# Mutating a minibinder against a Lactobacillus ArpU family transcriptional regulator

Target sequence: MEFTFEGTDQNKAETAKKVRKFLEYDFQNYLNRAGMHRTDLSSPQLDPTGVSSHGGNSAENKMFRLYDYQAKCLAVYQTIMDCEENENKGIRSKSILKLRYLDDLSDSQVEARLHLSGSRYRYKKNRALCEFADRLHKWATINDTNLPDLSVYK

Starting binder: QRFIRFFYRYFIWFLFQYQFQGVELSDTELLIILALIEFFIRYLDERRRRRRRRRGRRDGRDRREIARFSLQIDYLRDQRRKFSDAYDRQQR

Backbone model:
């Protein structure tokens, strides 16, 4: 039996943990290097390619590096916004990830905003994190950038 | 070739902002967007065809690059459909 395609010897707990670390640390690093804040992506105002780099003879290369970090940030954002949201079926993956990682709310604040118990929130968040891992490669490719594979298999 | 890839990334960001903000575009703006989509589809398709024509033992890397270009082209084709539909609706 082929393991990784029909679901699923994926280690969902470890995948969710890896995605959490990625969204907390790697994404923050991309934001810092792109000259952005998480909330810039919650309500993009415009000029996402604003140029503030300076580097003399290598200004062009610094500019392209800056735009690559911006492409990574956009890919993360698009992955979050591509996650499933169907309130009638109790699927809140997009809302959970947006509130937690773009709006920068705490887990408790997201629980309160979405009216979820602690155990239901943990379940739905872990589902959302695994969904993020499944969708990230698509958006990295669309944005012509590279991002790590966050899925963990046994 | 670096500048075309830079403009591609910028164009993807622009398409996203349109979808995110729900901005209504004029007929002229829609036609310009459709022309740019077509330009990038042709550019990516040429890059994909060049990879398909290369000889030697690079099948793994070439296959991955072909798949990348194919995914980007498929996304732009979907965007072309959406903007064409928007243009058609504005003509009513």

All structures and binding outcomes here were computed, and none was measured in an experiment.

## Design 1: F3V/Y75Q

Making F3V/Y75Q in the starting binder sent predicted binding sharply down. The binder's Phe3, in helix 1, had rested against target Phe64, while its Tyr75, in helix 3, had lain against target Trp139 and Ile142. The mutant could not be placed reliably on the target, so its contacts were unknown.

Valine is much shorter than phenylalanine, and glutamine lacks tyrosine's broad ring. Stripping aromatic surface from two hydrophobic patches plausibly explained the drop, though either mutation could have been mainly responsible. The starting binder remained the current lead.

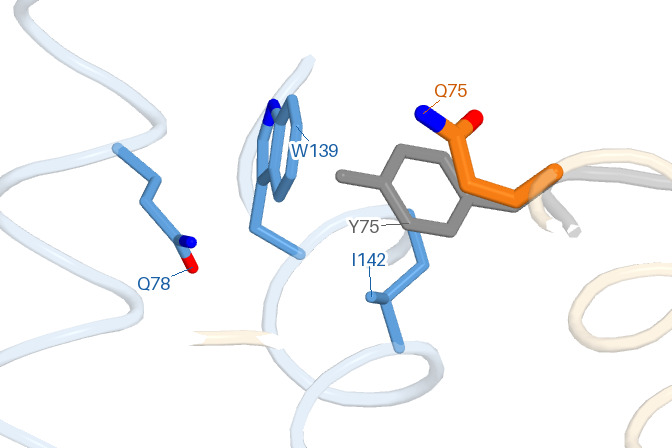
Y75Q near target Gln78, Trp139 and Ile142, with the old side chain in gray, the new one in orange and target residues in blue. In every panel, a dashed line is a polar contact in that particular model; only those that persist from model to model count as bonds in the text.

## Design 2: R9Q/W13P

Predicted affinity after R9Q/W13P was greatly reduced. In helix 1, the binder's Arg9 had formed salt bridges with target Asp68 and Asp144 and a hydrogen bond to the Asp144 backbone. Gln9 merely grazed target Tyr67. The binder's Trp13 had covered target Pro48 and Leu74, whereas Pro13 reached only Leu74.

Other contacts shifted too: the binder's Phe3 left target Phe64, and its Tyr8 lost a hydrogen bond to the backbone of target Ile142. Proline has no backbone NH to donate and tends to distort helices, which could have caused this wider disturbance, but the design did not separate the mutations. Both were discarded.

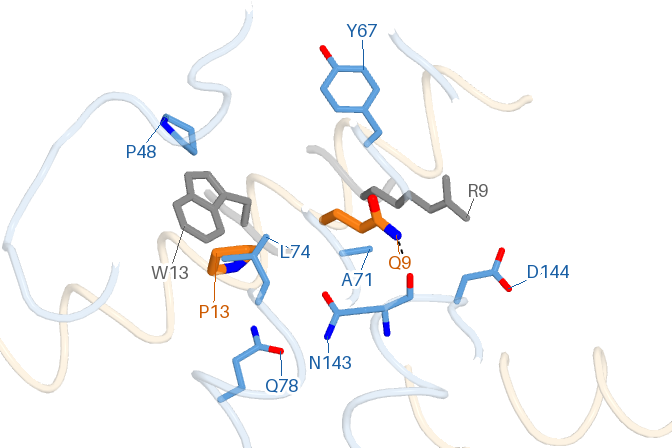
R9Q/W13P with target Pro48, Tyr67, Ala71, Leu74 and Asp144 among the residues drawn.

## Design 3: F16H/L71I

Binding under F16H/L71I was predicted to improve. The binder's Phe16, in helix 1, had touched target Leu74, Tyr77 and Gln78, and His16 retained Leu74 and Tyr77. In helix 3, the binder's Leu71 had met target Lys138, Thr141 and Ile142, while Ile71 kept only Thr141. Elsewhere, the binder's Arg9 settled against target Asp68.

Histidine offers a smaller, more polar ring, and isoleucine moves leucine's branch closer to the backbone. Either might have fitted better, but the contacts did not explain the gain, and neither mutation was tested alone. The double mutant became the current lead.

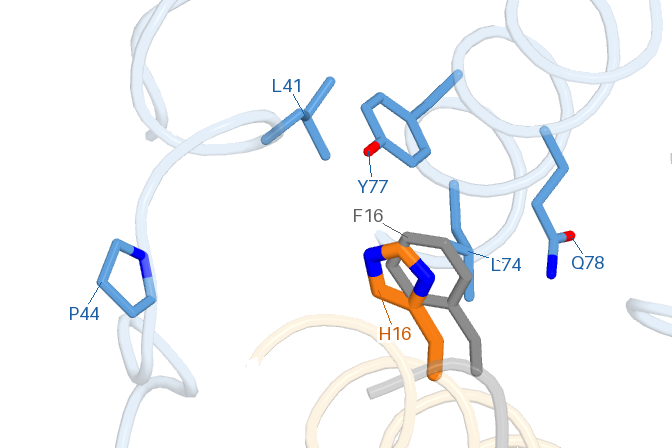
F16H beside target Leu41, Pro44, Leu74, Tyr77 and Gln78.

## Design 4: Y10E

With Y10E, the binder likely ranked alongside the current lead. Its Tyr10, in helix 1, had made no persistent contact with the target, and Glu10 leaned against target Tyr67. The binder's Phe20 also gained contact with target Tyr77, while its Arg9 lost some packing against target Asp68. Tolerance of a negative charge in place of a ring suggested a peripheral position. The mutation was not kept.

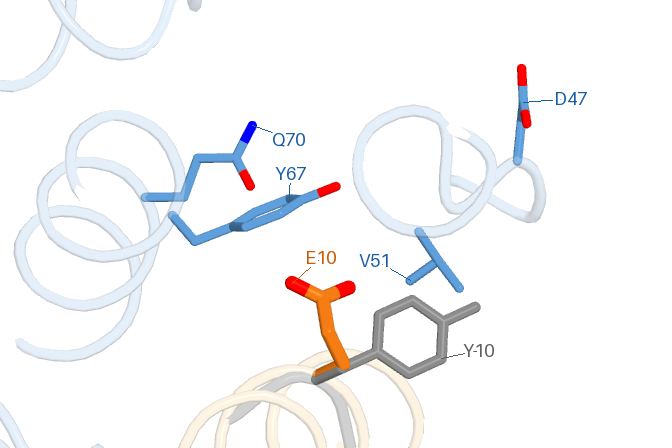
Y10E near target Asp47, Val51, Tyr67 and Gln70.

## Design 5: Q21T

Versus the current lead, the Q21T variant was predicted to be an equally good binder. Gln21, toward the end of the binder's helix 1, had rested on Pro44 in a target loop, and Thr21 did the same. The binder's Phe20 again picked up target Tyr77. A shorter polar side chain apparently sufficed to meet the proline, and the current lead stayed as it was.

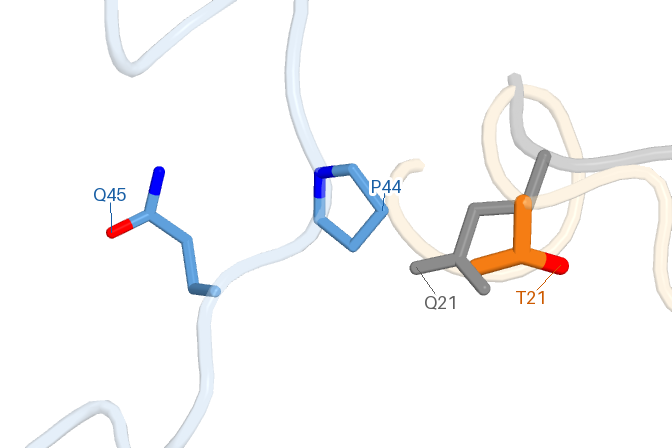
Q21T next to target Pro44 and Gln45.

## Design 6: F20H

The F20H mutant was expected to bind about as well as the current lead. The binder's Phe20, in helix 1, had lain along target Ser42, Ser43 and Pro44. His20 kept Ser42 and used its polar ring to hydrogen-bond to target Tyr77, while the binder's Gln21 gained a hydrogen bond to the backbone of target Pro44. Either the new bonds offset the lost packing or this site contributed little. F20H was not carried forward.

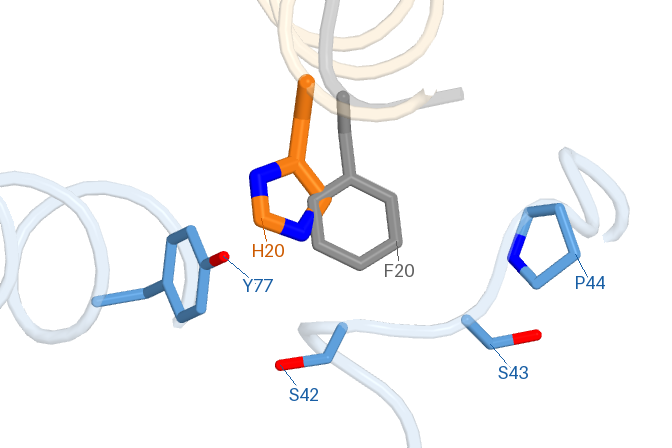
F20H with target Ser42, Ser43, Pro44 and Tyr77.

## Design 7: F20Y

When F20Y was made, predicted binding stayed put. Tyrosine added only a hydroxyl to the binder's Phe20, yet the contacts with target Ser42, Ser43 and Pro44 disappeared, and nothing lasting replaced them. Losing them at no evident cost suggested that position 20 had been contributing little. The current lead kept its phenylalanine.

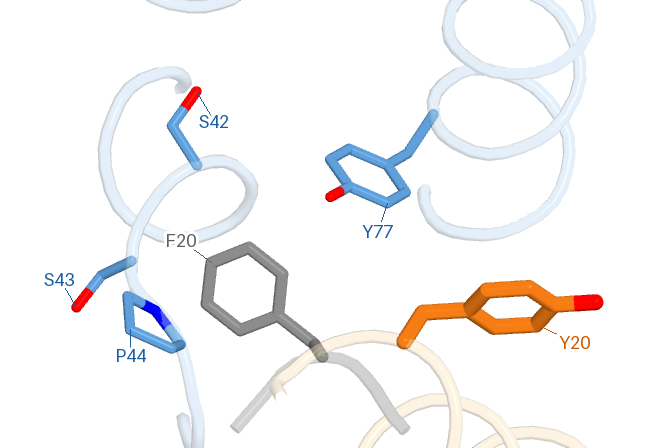
F20Y alongside target Ser42, Ser43, Pro44 and Tyr77.

## Design 8: Y8H

Computed affinity after Y8H was reduced. The binder's Tyr8, in helix 1, had hydrogen-bonded to the backbone of target Ile142 and pressed against target Asp144. His8 only brushed Ile142.

Histidine can also form hydrogen bonds, but it was probably too short to reach where the tyrosine hydroxyl had. Because a backbone partner has little freedom to move toward a side chain, length can matter as much as polarity. Tyr8 was retained.

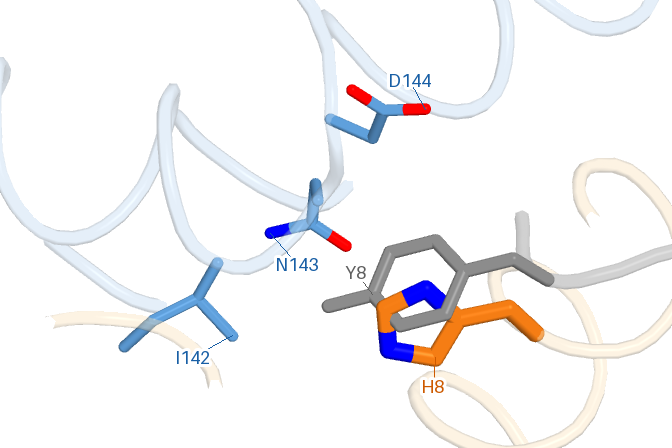
Y8H near target Ile142, Asn143 and Asp144.

## Design 9: R9Q

Modelled binding under R9Q alone was improved. In the current lead, the binder's Arg9 had rested against target Asp68, formed a salt bridge with it and hydrogen-bonded to the backbone of target Asp144. Gln9 preserved the backbone bond, exchanged the salt bridge for a hydrogen bond to Asp68 and added packing against target Ala71. The binder's Phe20 also gained target Tyr77.

A compact, neutral amide may have satisfied the same polar partners with a snugger fit and a lower cost of shedding water. The result also pointed to W13P as the likelier cause of the drop in design 2, although the background had changed since then. R9Q joined F16H/L71I in the current lead.

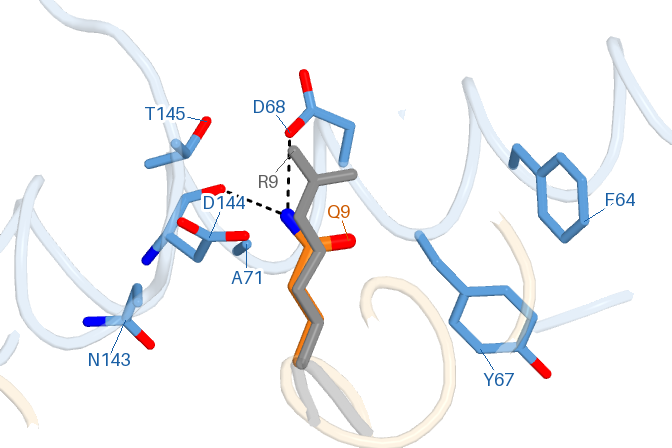
R9Q with target Asp68, Ala71, Asp144 and neighboring residues.

## Design 10: Y10Q

With Y10Q, the binder was predicted to rank level with the current lead. Its Tyr10 now touched target Tyr67, and Gln10 maintained that contact. As with glutamate earlier, a flexible polar side chain replaced the ring without evident penalty, suggesting that aromatic character was unnecessary here. The mutation was not adopted.

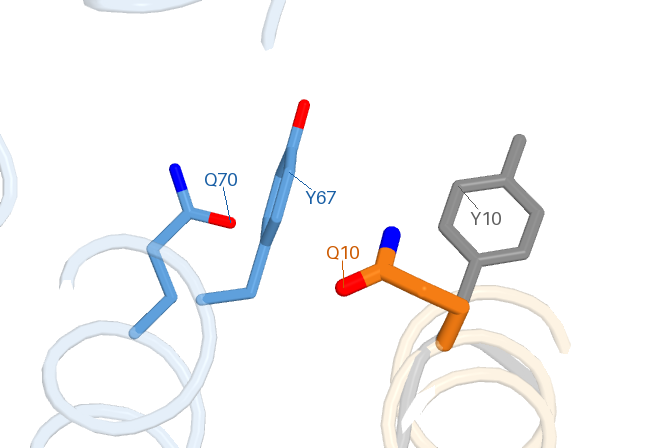
Y10Q beside target Tyr67 and Gln70.

## Design 11: F6Y

Against the current lead, the F6Y variant was probably an equally good binder. Phe6, in the binder's helix 1, had sat against target Phe64 and Tyr67, and Tyr6 met both. The ring seemingly did the same job, while its hydroxyl found no partner on the target. The binder's Arg5 lost packing against target Asp144 and its Phe20 left target Tyr77, with no clear consequence. Phe6 stayed.

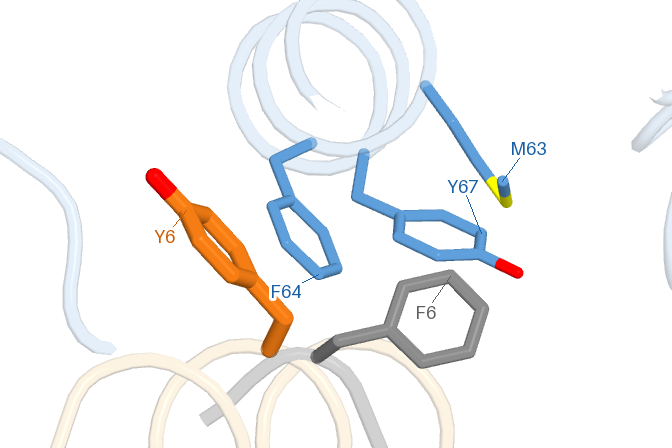
F6Y near target Met63, Phe64 and Tyr67.

## Design 12: F6Q/Y10Q

The F6Q/Y10Q mutant was expected to bind much as the current lead did. The binder's Gln6 touched target Phe64 and Tyr67, just as Phe6 had. Its Gln10 preserved Tyr10's contact with target Tyr67 and added a hydrogen bond to it. Glutamine's methylenes and flat amide can lie against aromatic rings, which may explain why both replacements were tolerated. Neither was carried forward.

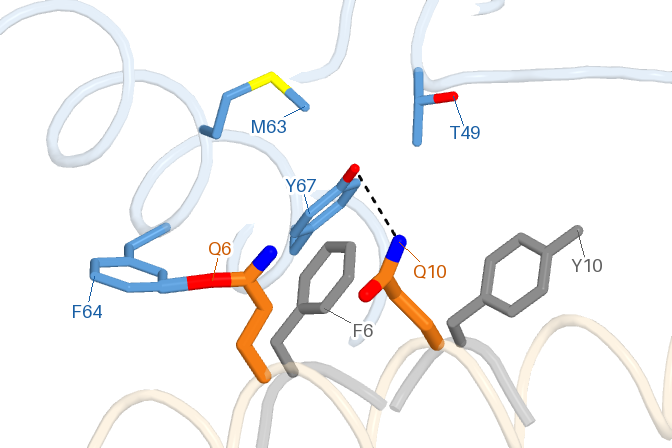
F6Q/Y10Q with target Thr49, Met63, Phe64 and Tyr67.

## Design 13: Q17K/F20A

Making Q17K/F20A left predicted binding essentially where it was. In helix 1, the binder's Gln17 had only skimmed target Pro44, Gln45 and Leu46, whereas Lys17 lay against Leu46, presumably through its hydrocarbon stem. The binder's Ala20 lost the contact that Phe20 had made with target Tyr77. Compensation by the lysine was possible, but the result also fitted the earlier tolerance at position 20. The current lead was unchanged.

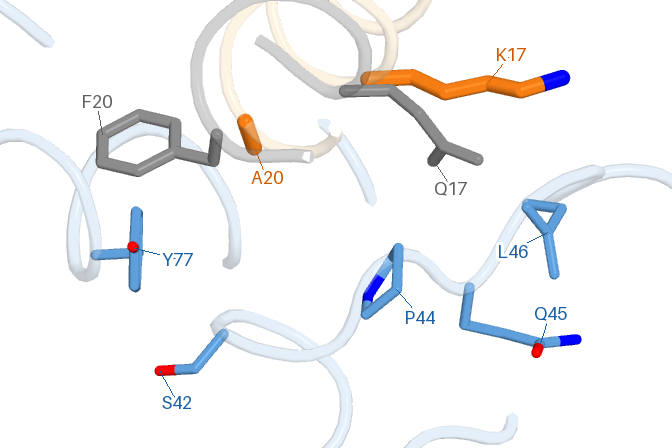
Q17K/F20A near target Ser42, Pro44, Gln45, Leu46 and Tyr77.

## Design 14: F6Q/F20A

Predicted affinity after F6Q/F20A was about the same. This time the binder's Gln6 gave up Phe6's contacts with target Phe64 and Tyr67 and made only glancing contact with target Met63. Ala20 again lost target Tyr77. The binder's Phe3 also left target Phe64, and its Trp13 left target Gln70.

Nothing in the contacts explained why these losses cost so little. Together with the earlier variants, the result suggested that neither position needed a ring. The pair was not kept.

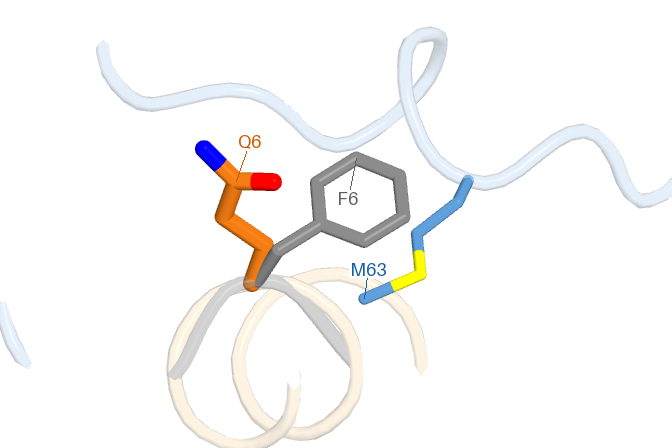
F6Q near target Met63, with the old binder laid onto the new pose.

## Design 15: D45Q

Computed binding under D45Q was preserved. Neither Asp45 nor Gln45, in the binder's helix 2, made lasting contact with the target. Removing a negative charge away from the interface apparently mattered little, and the mutation was not adopted.

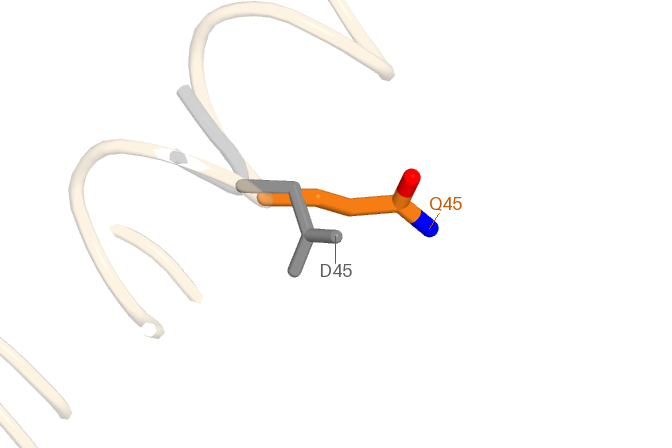
D45Q, with no target residue close enough to be drawn.

## The final design

The best binder overall was design 9, carrying R9Q/F16H/L71I. It was predicted to bind far better than the starting sequence, with a confidently modelled interface.

Final binder: QRFIRFFYQYFIWFLHQYQFQGVELSDTELLIILALIEFFIRYLDERRRRRRRRRGRRDGRDRREIARFSIQIDYLRDQRRKFSDAYDRQQR

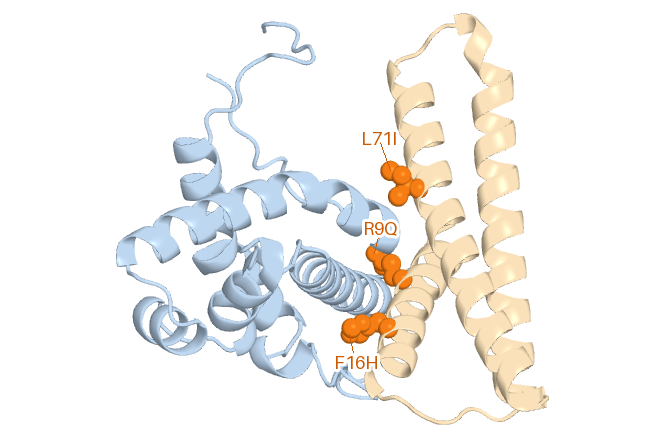
The final complex, with the target in pale blue, the binder in pale orange and the side chains that differ from the start as orange spheres.

## What this target wants from a binder

The predictions favored well-placed polar groups on helix 1 facing target Asp68, Ile142 and Asp144. Binder position 8 did better with tyrosine, which reached the target's Ile142 backbone, than with the shorter histidine. Position 9 did better with glutamine than arginine, linking target Asp68 and the Asp144 backbone while touching Ala71.

The binder's His16 and Ile71 were favored as a pair. In the final model, His16 lay against target Leu74 and Tyr77 and hydrogen-bonded to the Leu41 backbone, while Ile71 met target Thr141 and Ile142. Large aromatics also covered hydrophobic patches: the binder's Phe3 on target Phe64, Trp13 on target Met36, Leu41 and Leu74, and Tyr75 on target Trp139 and Ile142. The predictions argued against replacing Phe3 and Tyr75 together with smaller side chains and, by inference, against proline at position 13.

The binder's Arg2 formed a salt bridge with target Glu60, its Arg5 and Arg68 paired with target Asp144, and its Gln72 hydrogen-bonded to target Thr141 and Asp144. These were never mutated, so their importance remained untested. Binder positions 6, 10, 17, 20, 21 and 45 accepted every replacement tried, some only in pairs, and new contacts there brought no predicted gain.